# Side-chain substitutions in an antibody Fv modelled against a bacterial NAD-binding domain

The surface covered by the binder was a patchwork of loops bordered by helices, taking in a glycine-rich turn near the N-terminus and a stretch near the C-terminus. It belonged to a bacterial aspartate/homoserine dehydrogenase NAD-binding domain-containing protein, and the binder was an antibody Fv. Nothing was measured in a laboratory: the structures and the effect assigned to each variant were computed predictions.

Target sequence: MPNDLFRVAVVGAGETGTPLLRKLLAAPFVELLGVADLDAEAPGMRLASHRGVKTTTDFQELARLGEQLDVLIDVTGVPAVRESLRKAMQETGNHHTVIVHEMVVQLMLSLLNGELVRLKHDTQDY

Starting Fv: VH: QVQLVQSGAEVKKPGSSVKVSCKASGGTFKVYADSWVRQAPGQGLEYLGEVWESFDYRNYNKKFKGRVTITADKSTSTAYMELSSLRSEDTAVYYCARGFLESASSRTLFAYWGQGTMVTVSS VL: DVVMTQSPLSLPVTLGQPASISCRSSQSLLNDYGDNDLNWFQQRPGQSPRRLIYKGSNRSSGVPDRFSGSGSGTDFTLKISRVEAEDVGVYYCMQSLYDPYTFGQGTKLEIK

Here is the predicted structure of the unmutated complex.
């Protein structure tokens, strides 16, 4: 019997995405359907794999999950990635899945913490 | 190391079009962007736009909207920039440059450059 | 478009001496993630540009450590700790936060 779960996937599993992934994995109201990063050895990819969550190096594989996916979170900071995911939703006629920019994540975390939380991107490996 | 080799110099009449190619070799990057930049004689650099091949994503400098088309052919590892309705002020060296996405949080732009293609627009 | 202003436009330097190039942006380049989307390029005479610095201060692979970038927001500096003959050329800053990407006018570094 489906319950009231949020079915979530995440694009971006480096140091920036890993704190979010820990919270999603811990949340009883979340079903994490998949995690994607081009680096199969990214910290969040290892974390997800260890917990038995699907991982992929193909971002489009997550977009192809279809309307079973409620929320697709993009923590890449790359416009081309976000536009590619949006285009996939259009091409498949998916009107259900919400693509969430990481700025929304940063805002929500900051509101919950009572102070600004930054999702930092850098060029060094996490 | 990626090497980018561009097509040869071109001389064009005003009102015509030019298509410059940029062939990549030596790289194995899964996700990359090819960007185009021009440099008029004695002048600085000007960005034209980009294509991300894996995402079929293109973005153009609005100054050139309607005149520039940037494409890529994965089977030949070649990017193309076409500029239409040429004017004398389009005389420049046109460069391609390649960036890539190594991980979801590690993007590198303009990491490798082609040798440049001189395009001369004259009557 | 974001205007990138370089200073000086011409920079004669004695071999072995330091050089410093300023770049000022008409808008802050500090993105919402705390990174500066500012890049530095070198164009040696007769050659294509080569990237030296990205994100304000990160050195590209293969760039000598005598090159360094600093600054934040609207004001950025490229420094060469000890100029060598091969450093002759034109240096450009470029912002990559706002569409379209825009370059500074260039700084010609030459040996006096």
């Amino acid at each position: 019997m489906p319950n009231d779960l949020f079915r979530v996937a995440v694009v971006g599993a480096g140091e920036t995405g890993t704190p979010l992934l820990r919270k999603l994995l811990a949340a009883p109201f979340v079903e994490l359907l998949g995690v994607a990063d081009l680096d199969a050895e990214a910290p969040g990819m290892r974390l997800a794999s260890h917990r038995g969550v699907k991982t992929t190096t193909d971002f489009q594989e997550l977009a192809r999950l279809g309307e079973q996916l409620d929320v697709l979170i993009d923590v890449t900071g790359v416009p081309a990635v976000r536009e590619s995911l949006r285009k996939a939703m259009q091409e498949t006629g998916n009107h259900h899945t919400v693509i969430v920019h990481e700025m929304v994540v940063q805002l929500m975390l900051s509101l919950l913490n009572g102070e600004l939380v930054r999702l930092k991107h850098d060029t060094q490996d996490y | 190391q990626v090497q980018l080799v561009q097509s040869g110099a071109e001389v064009k009449k005003p009102g015509s079009s030019v298509k410059v190619s940029c062939k990549a070799s030596g790289g194995t990057f899964k996700v990359y962007a090819d960007s185009w930049v021009r440099q008029a004689p004695g002048q600085g650099l000007e960005y034209l736009g980009e294509v991300w091949e894996s995402f079929d994503y293109r973005n153009y400098n609005k100054k050139f909207k309607g005149r520039v088309t940037i494409t890529a052919d994965k089977s030949t590892s070649t990017a193309y920039m076409e500029l239409s309705s040429l004017r004398s002020e389009d005389t420049a060296v046109y460069y391609c440059a390649r960036g890539f996405l190594e991980s979801a949080s590690s993007r590198t732009l303009f990491a490798y450059w082609g040798q440049g293609t001189m395009v001369t627009v004259s009557s | 478009d974001v205007v990138m202003t370089q200073s000086p436009l011409s920079l004669p330097v004695t071999l072995g001496q330091p050089a410093s190039i300023s770049c000022r942006s008409s808008q802050s380049l500090l993105n919402d993630y705390g990174d500066n989307d500012l890049n530095w390029f070198q164009q040696r005479p007769g050659q294509s540009p080569r990237r030296l610095i990205y994100k304000g201060s990160n050195r590209s692979s293969g760039v000598p450590d005598r090159f360094s970038g600093s600054g934040s927001g609207t004001d950025f500096t490229l420094k060469i700790s000890r100029v060598e003959a091969e450093d002759v050329g034109v240096y450009y800053c470029m912002q990559s936060l706002y569409d379209p990407y825009t370059f500074g006018q260039g700084t010609k570094l030459e040996i006096k």

Binder residues carry the prefix H: or L: for the heavy or light chain, and residues without a prefix belong to the target. Numbering is sequential along each chain and follows no antibody scheme. Each variant was made from, and compared with, the best design so far, termed the incumbent.

## 1. H:E102D

This substitution shortened an acidic side chain in CDR-H3. The glutamate had no assignable partners, because the starting Fv could not be placed reliably on the target. The variant came out behind in the prediction. Its placement was also uncertain, leaving the loss unexplained.

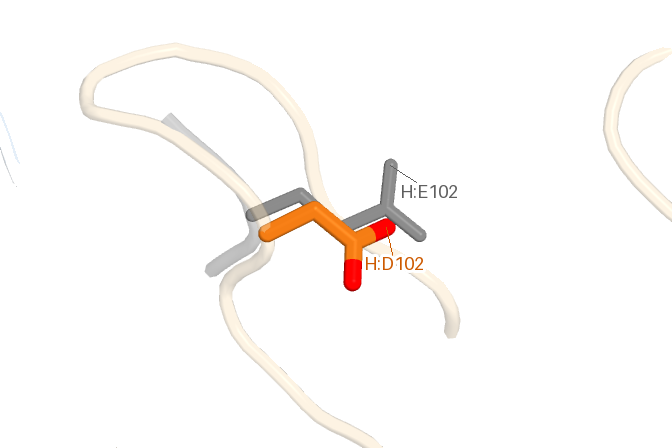
H:E102D is shown with the old side chain in gray and the new in orange, with no target residue (blue in other close-ups) near enough to be drawn. These views use one predicted model apiece and draw its polar contacts as dashes; the text follows the consensus of the predictions, so the two can differ.

## 2. H:A104Q + H:S105G

In CDR-H3, alanine became the longer, polar glutamine, and the adjacent serine became glycine. Neither original residue had known contacts. The pair was predicted to impair binding and was dropped. No dependable binding geometry emerged, and the effects of added polarity and backbone flexibility could not be separated.

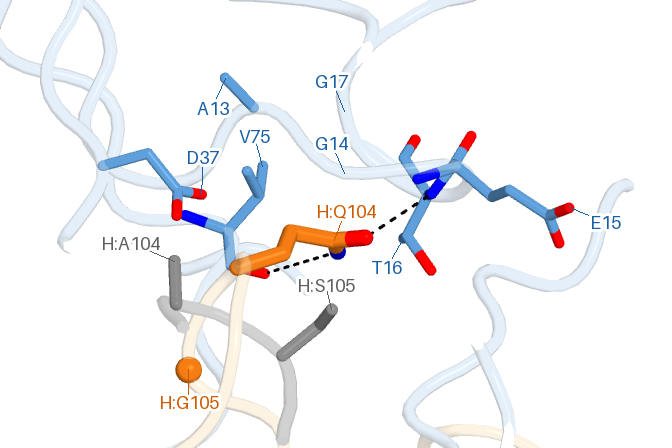
H:A104Q + H:S105G is shown with target residues A13 to G17, D37 and V75.

## 3. H:A104E

The same alanine, its partners still undefined, was changed alone to glutamate. In the prediction, this variant fell behind the starting Fv, which remained the incumbent. A negative charge may have been unwelcome here, but the modelled complex was too uncertain to show why.

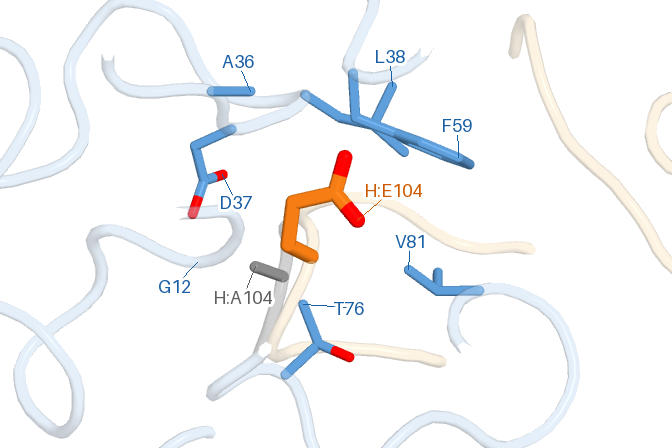
H:A104E is shown with target residues including D37, L38, F59 and V81.

## 4. L:Y54K

A framework tyrosine just before CDR-L2, likewise without assignable contacts, was replaced by lysine. The variant came out ahead in the prediction and became the incumbent. The Fv could now be placed on the target, yet the lysine made no consistent contact with it, so direct interactions did not explain the gain.

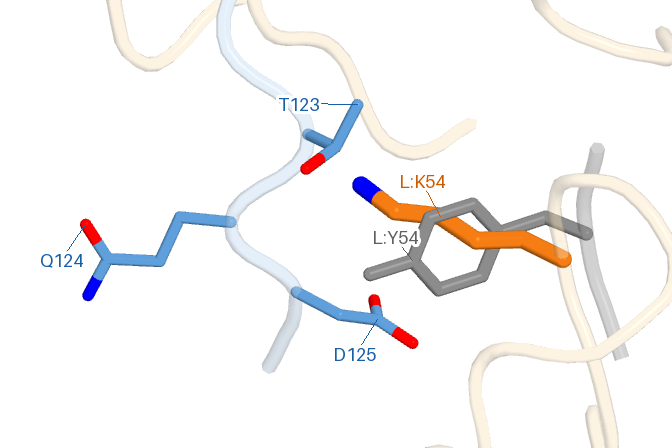
L:Y54K is shown with target residues T123, Q124 and D125.

## 5. L:Y33F

This substitution removed the hydroxyl from a CDR-L1 tyrosine that hydrogen-bonded to the backbone of G77 and lay against G77, E102, L119 and K120. It was predicted to improve binding greatly and was carried forward.

The phenylalanine sat among T16, V75, T76, G77, E102, L119 and H121. Elsewhere, H:W52 reached V78, L:L30 met R118, and the backbone of L:N31 hydrogen-bonded to R118. Burying a hydroxyl costs its interactions with water and constrains the position of the ring. Without it, the ring probably settled more fully into the site, outweighing the lost hydrogen bond.

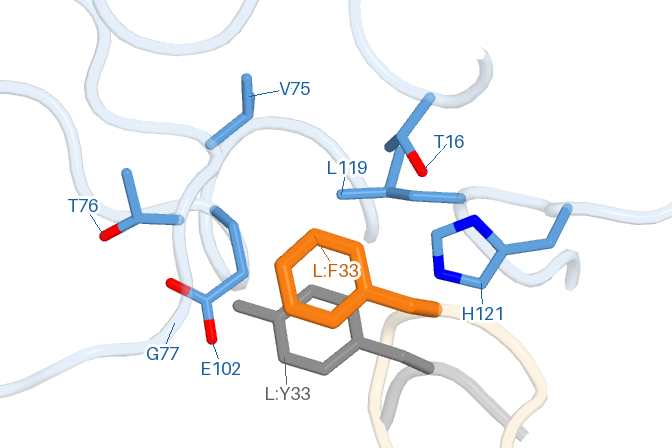
L:Y33F is shown with target residues T16, V75, T76, G77, E102, L119 and H121.

## 6. H:F55D

Aspartate replaced a CDR-H2 phenylalanine that rested on F59, A80, V81 and S84. The variant came out far behind in the prediction, and the Fv no longer had a well-defined position. A short, charged group was presumably a poor substitute for a ring covering this mostly nonpolar helical patch.

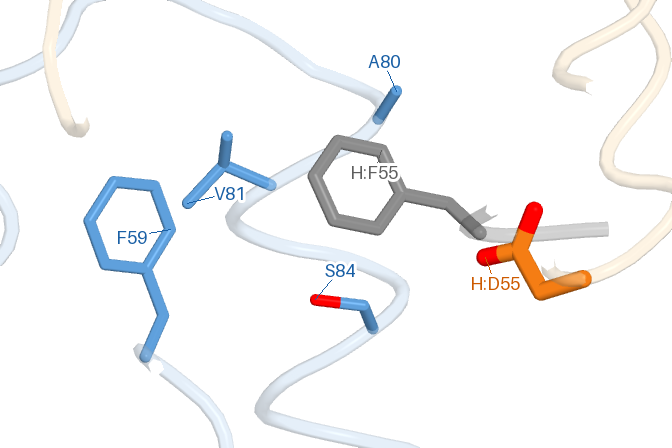
H:F55D, laid onto the incumbent's pose, is shown with target residues F59, A80, V81 and S84.

## 7. H:W52R

Also in CDR-H2, a tryptophan in contact with V78 and A80 became arginine. This was predicted to impair binding severely. No reliable complex remained to inspect, but a flexible cation probably could not cover these small hydrophobic side chains as the flat indole had.

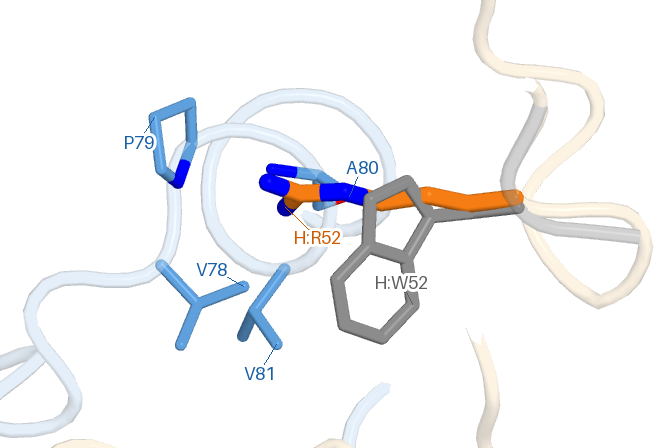
H:W52R, laid onto the incumbent's pose, is shown with target residues V78 to V81.

## 8. H:F55Y + H:S103L

The ring lying on F59, A80, V81 and S84 received a hydroxyl, while leucine replaced a CDR-H3 serine that only grazed D37, L38 and D39. The prediction put the pair far behind the incumbent, with no trustworthy placement. The hydroxyl may have suited the nonpolar patch poorly, or leucine may have crowded the acidic loop; neither substitution was tested alone.

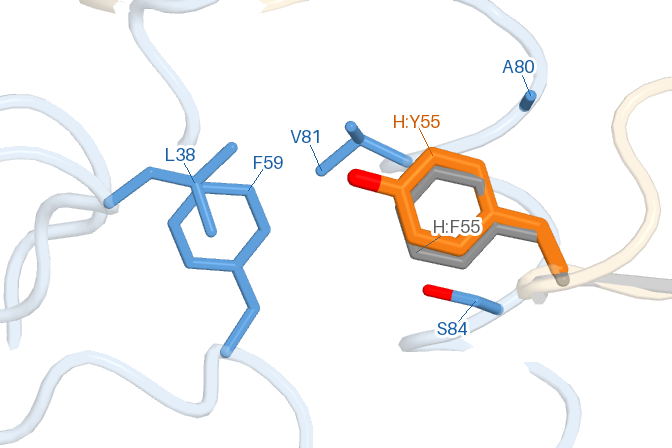
H:F55Y, laid onto the incumbent's pose, is shown with target residues L38, F59, A80, V81 and S84.

## 9. H:Y57I + L:L30Q

Isoleucine replaced the CDR-H2 tyrosine lying across P79, A80 and E83, and glutamine replaced the CDR-L1 leucine beside R118. Together they were predicted to impair binding greatly, and the binding geometry became uncertain. Losing a broad ring against the helix or a nonpolar partner for the arginine's aliphatic stem could each have contributed.

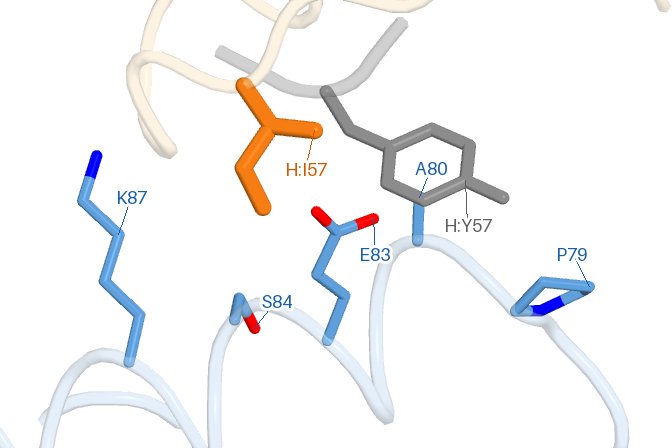
H:Y57I is shown with target residues P79, A80, E83, S84 and K87.

## 10. H:V31I + L:D32F

A CDR-H1 valine touching L38 became isoleucine, and a CDR-L1 aspartate became phenylalanine. The aspartate had lain against Q106 and the similarly charged E102, sharing a main-chain hydrogen bond with L119. The variant came out behind in the prediction.

H:I31 kept L38, and H:L101 gained F59. L:F32 contacted M103 and Q106, its backbone now bonding to Q106 instead of L119, while L:F33 lost G77. The bulky ring may have displaced CDR-L1 enough to outweigh relief of the charge repulsion, although its effect was not isolated.

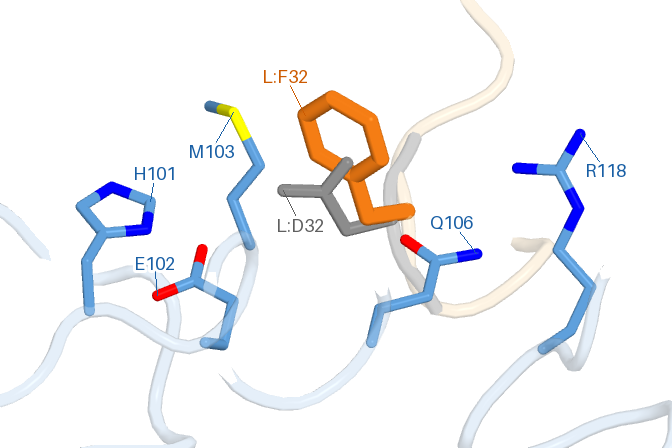
L:D32F is shown with target residues H101, E102, M103, Q106 and R118.

## 11. H:A104L + L:D32V

Leucine replaced the CDR-H3 alanine, which touched G12 and hydrogen-bonded through its backbone to D37, and valine replaced the aspartate beside E102 and Q106. The pair was predicted to improve binding, and both substitutions entered the incumbent.

H:L104 retained the bond to D37 and nestled against D37, L38 and F59. L:V32 met E102, M103, Q106 and L119 while preserving the main-chain bond to L119. H:S105 gained contact with T16 and a hydrogen bond to the G14 backbone, and the L:L30 backbone bonded to R118, although H:W52 lost V78 and H:F55 lost S84. Fuller hydrophobic packing and removal of a repulsive charge were both plausible causes, and the credit could not be divided.

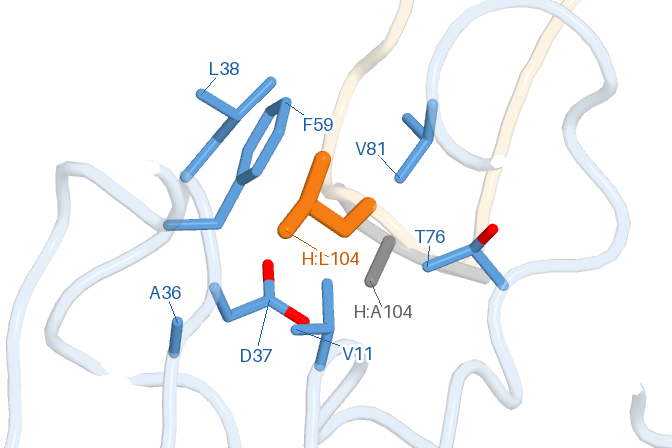
H:A104L is shown with target residues including D37, L38, F59 and V81.

## 12. L:F33L

Leucine replaced the CDR-L1 ring surrounded by T16, V75, T76, G77, E102 and L119. The variant finished behind the incumbent in the prediction. Leucine kept the main-chain bond to K120, but its packing was limited to T16 and L119, and H:S105 lost G14 and T16. Hydrophobicity alone seemed insufficient: the site apparently needed the reach and flat face of a ring.

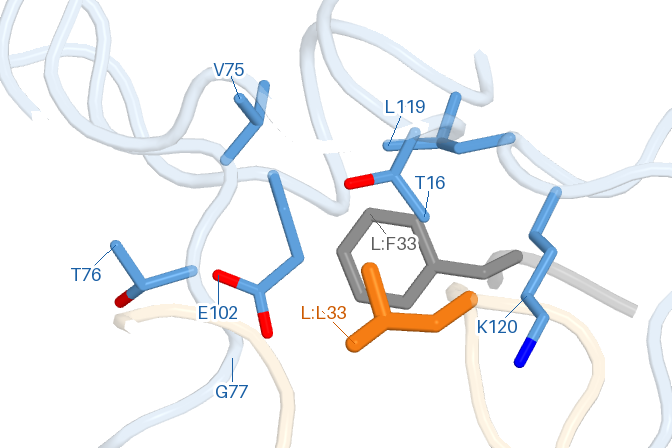
L:F33L is shown with target residues T16, V75, T76, G77, E102, L119 and K120.

## 13. H:W52F + H:L104H

The tryptophan on A80 became phenylalanine, and the leucine against D37, L38 and F59 became histidine. The combination came out far behind in the prediction.

H:F52 still touched A80. H:H104 hydrogen-bonded to D37 and lay among V11, G12, D37, L38 and T76, but no longer reached F59. H:D56 gained a salt bridge with K87 and H:L101 met V78, whereas H:S105 lost G14 and T16, and L:L30 lost its bond to R118. Burial of a polar imidazole, the smaller CDR-H2 ring, or both may have cost more than the new contacts returned.

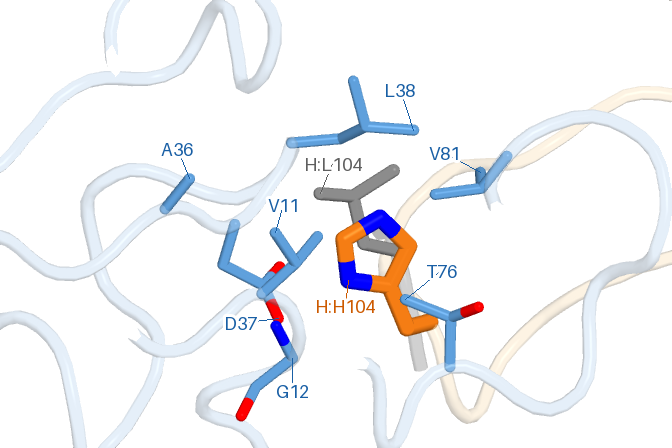
H:L104H is shown with target residues including V11, G12, D37, L38 and T76.

## 14. L:N36Y

Tyrosine replaced a CDR-L1 asparagine that had no persistent contact with the target. Predicted binding was essentially unchanged, and the incumbent was retained. The tyrosine found no partner either, which probably explained the tolerance. Elsewhere, H:F55 regained S84 and L:L30 lost its backbone bond to R118.

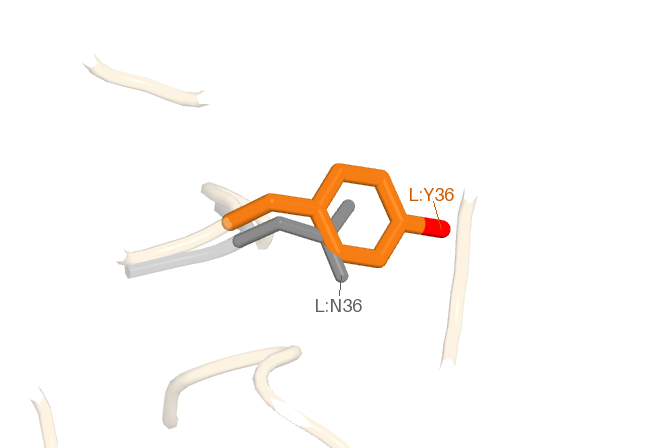
L:N36Y is shown with no target residue near enough to be drawn.

## 15. L:V32I

The valine contacting E102, M103, Q106 and L119 was lengthened to isoleucine. This was predicted to impair binding. Isoleucine preserved the main-chain bond to L119 but lay only against E102 and Q106. H:S105 lost G14 and T16, and L:L30 lost its bond to R118, although H:D56 formed a salt bridge with K87. As with the earlier phenylalanine, extra bulk here may have shifted the seating of the loop.

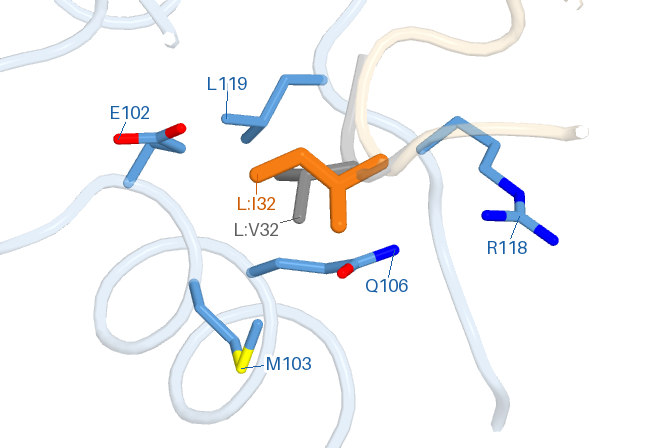
L:V32I is shown with target residues E102, M103, Q106, R118 and L119.

## 16. H:L104F

Phenylalanine replaced the CDR-H3 leucine resting on D37, L38 and F59. The variant came out about level in the prediction, and leucine was kept. The ring held those partners and the backbone bond to D37, and extended to V11, G12, T76 and V81, while H:S105 lost its bond to G14. The pocket seemed to accept a larger nonpolar group, with the added packing perhaps offset by the lost bond.

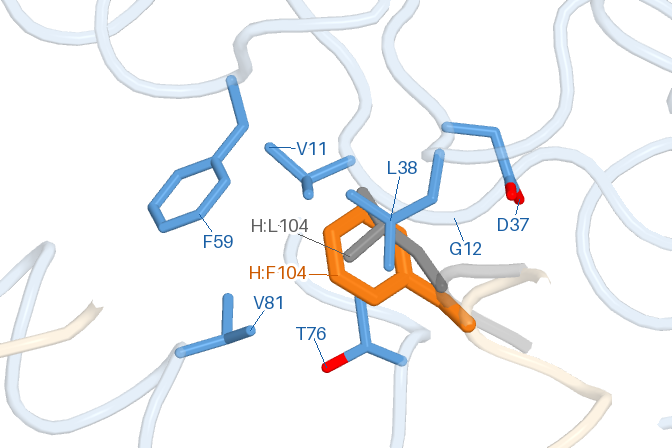
H:L104F is shown with target residues V11, G12, D37, L38, F59, T76 and V81.

## 17. H:S105K + L:L30W

Lysine replaced the serine that bonded to the G14 backbone and touched T16, and tryptophan replaced the leucine on R118. The pair was predicted to impair binding by a wide margin.

H:K105 kept T16 and exchanged the G14 bond for a salt bridge with E15. L:W30 still lay against R118 but lacked the backbone bond. K120 lost its main-chain bond with L:F33 and its salt bridge with L:D35, along with its unfavorable proximity to L:K55. Either larger residue may have pushed the light chain away from this target loop, at a cost the new salt bridge did not repay.

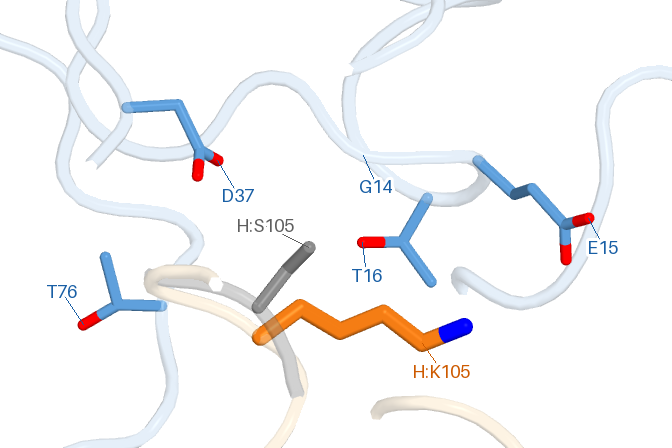
H:S105K is shown with target residues G14, E15, T16, D37 and T76.

## The resulting design and the preferences of the target

The best design overall was variant 11, carrying H:A104L + L:D32V + L:Y33F + L:Y54K. It came out far ahead of the starting Fv in the prediction, although its interface was modelled with only moderate confidence.

Final Fv: VH: QVQLVQSGAEVKKPGSSVKVSCKASGGTFKVYADSWVRQAPGQGLEYLGEVWESFDYRNYNKKFKGRVTITADKSTSTAYMELSSLRSEDTAVYYCARGFLESLSSRTLFAYWGQGTMVTVSS VL: DVVMTQSPLSLPVTLGQPASISCRSSQSLLNVFGDNDLNWFQQRPGQSPRRLIKKGSNRSSGVPDRFSGSGSGTDFTLKISRVEAEDVGVYYCMQSLYDPYTFGQGTKLEIK

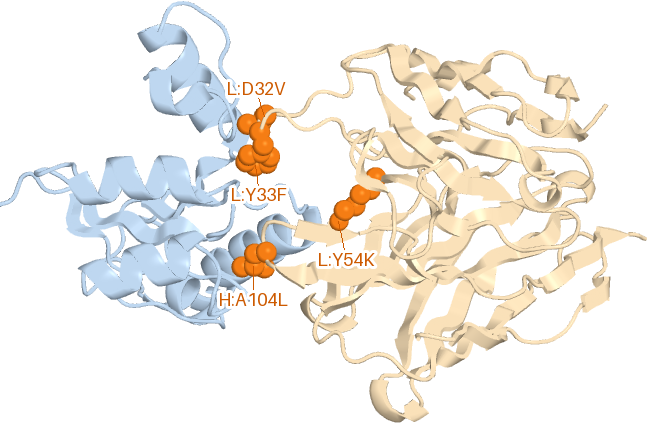
The whole final complex is shown with the target in pale blue, the binder in pale orange and the side chains that differ from the start as orange spheres.

On the light chain, the predictions most clearly favored phenylalanine at L:33, between T16, V75 to G77 and L119, over both tyrosine and leucine. Beside it, they favored a compact, uncharged valine at L:32, facing E102 and M103. CDR-L1 also held R118 to L119 and K120 through backbone hydrogen bonds, supported by L:L30 against R118 and the L:D35 salt bridge to K120. Lysine was preferred to tyrosine at L:54 for reasons the contacts did not reveal.

On the heavy chain, the predictions favored keeping the aromatic H:W52, H:F55 and H:Y57 over the helical patch around A80, although the evidence for H:Y57 came from a paired substitution. At H:104, leucine or phenylalanine suited the pocket beside L38 and F59, with a small serine at H:105 next to G14 and T16.

The changes to avoid, by these predictions, were charged replacements for H:W52 and H:F55, acidic or polar residues at H:104, and bulk beyond valine at L:32. Enlarging H:105 and L:30 together was also disfavored. Added contacts and salt bridges did not by themselves improve predicted binding, which tended to favor nonpolar side chains sized to their sites and an undisturbed CDR-L1 backbone.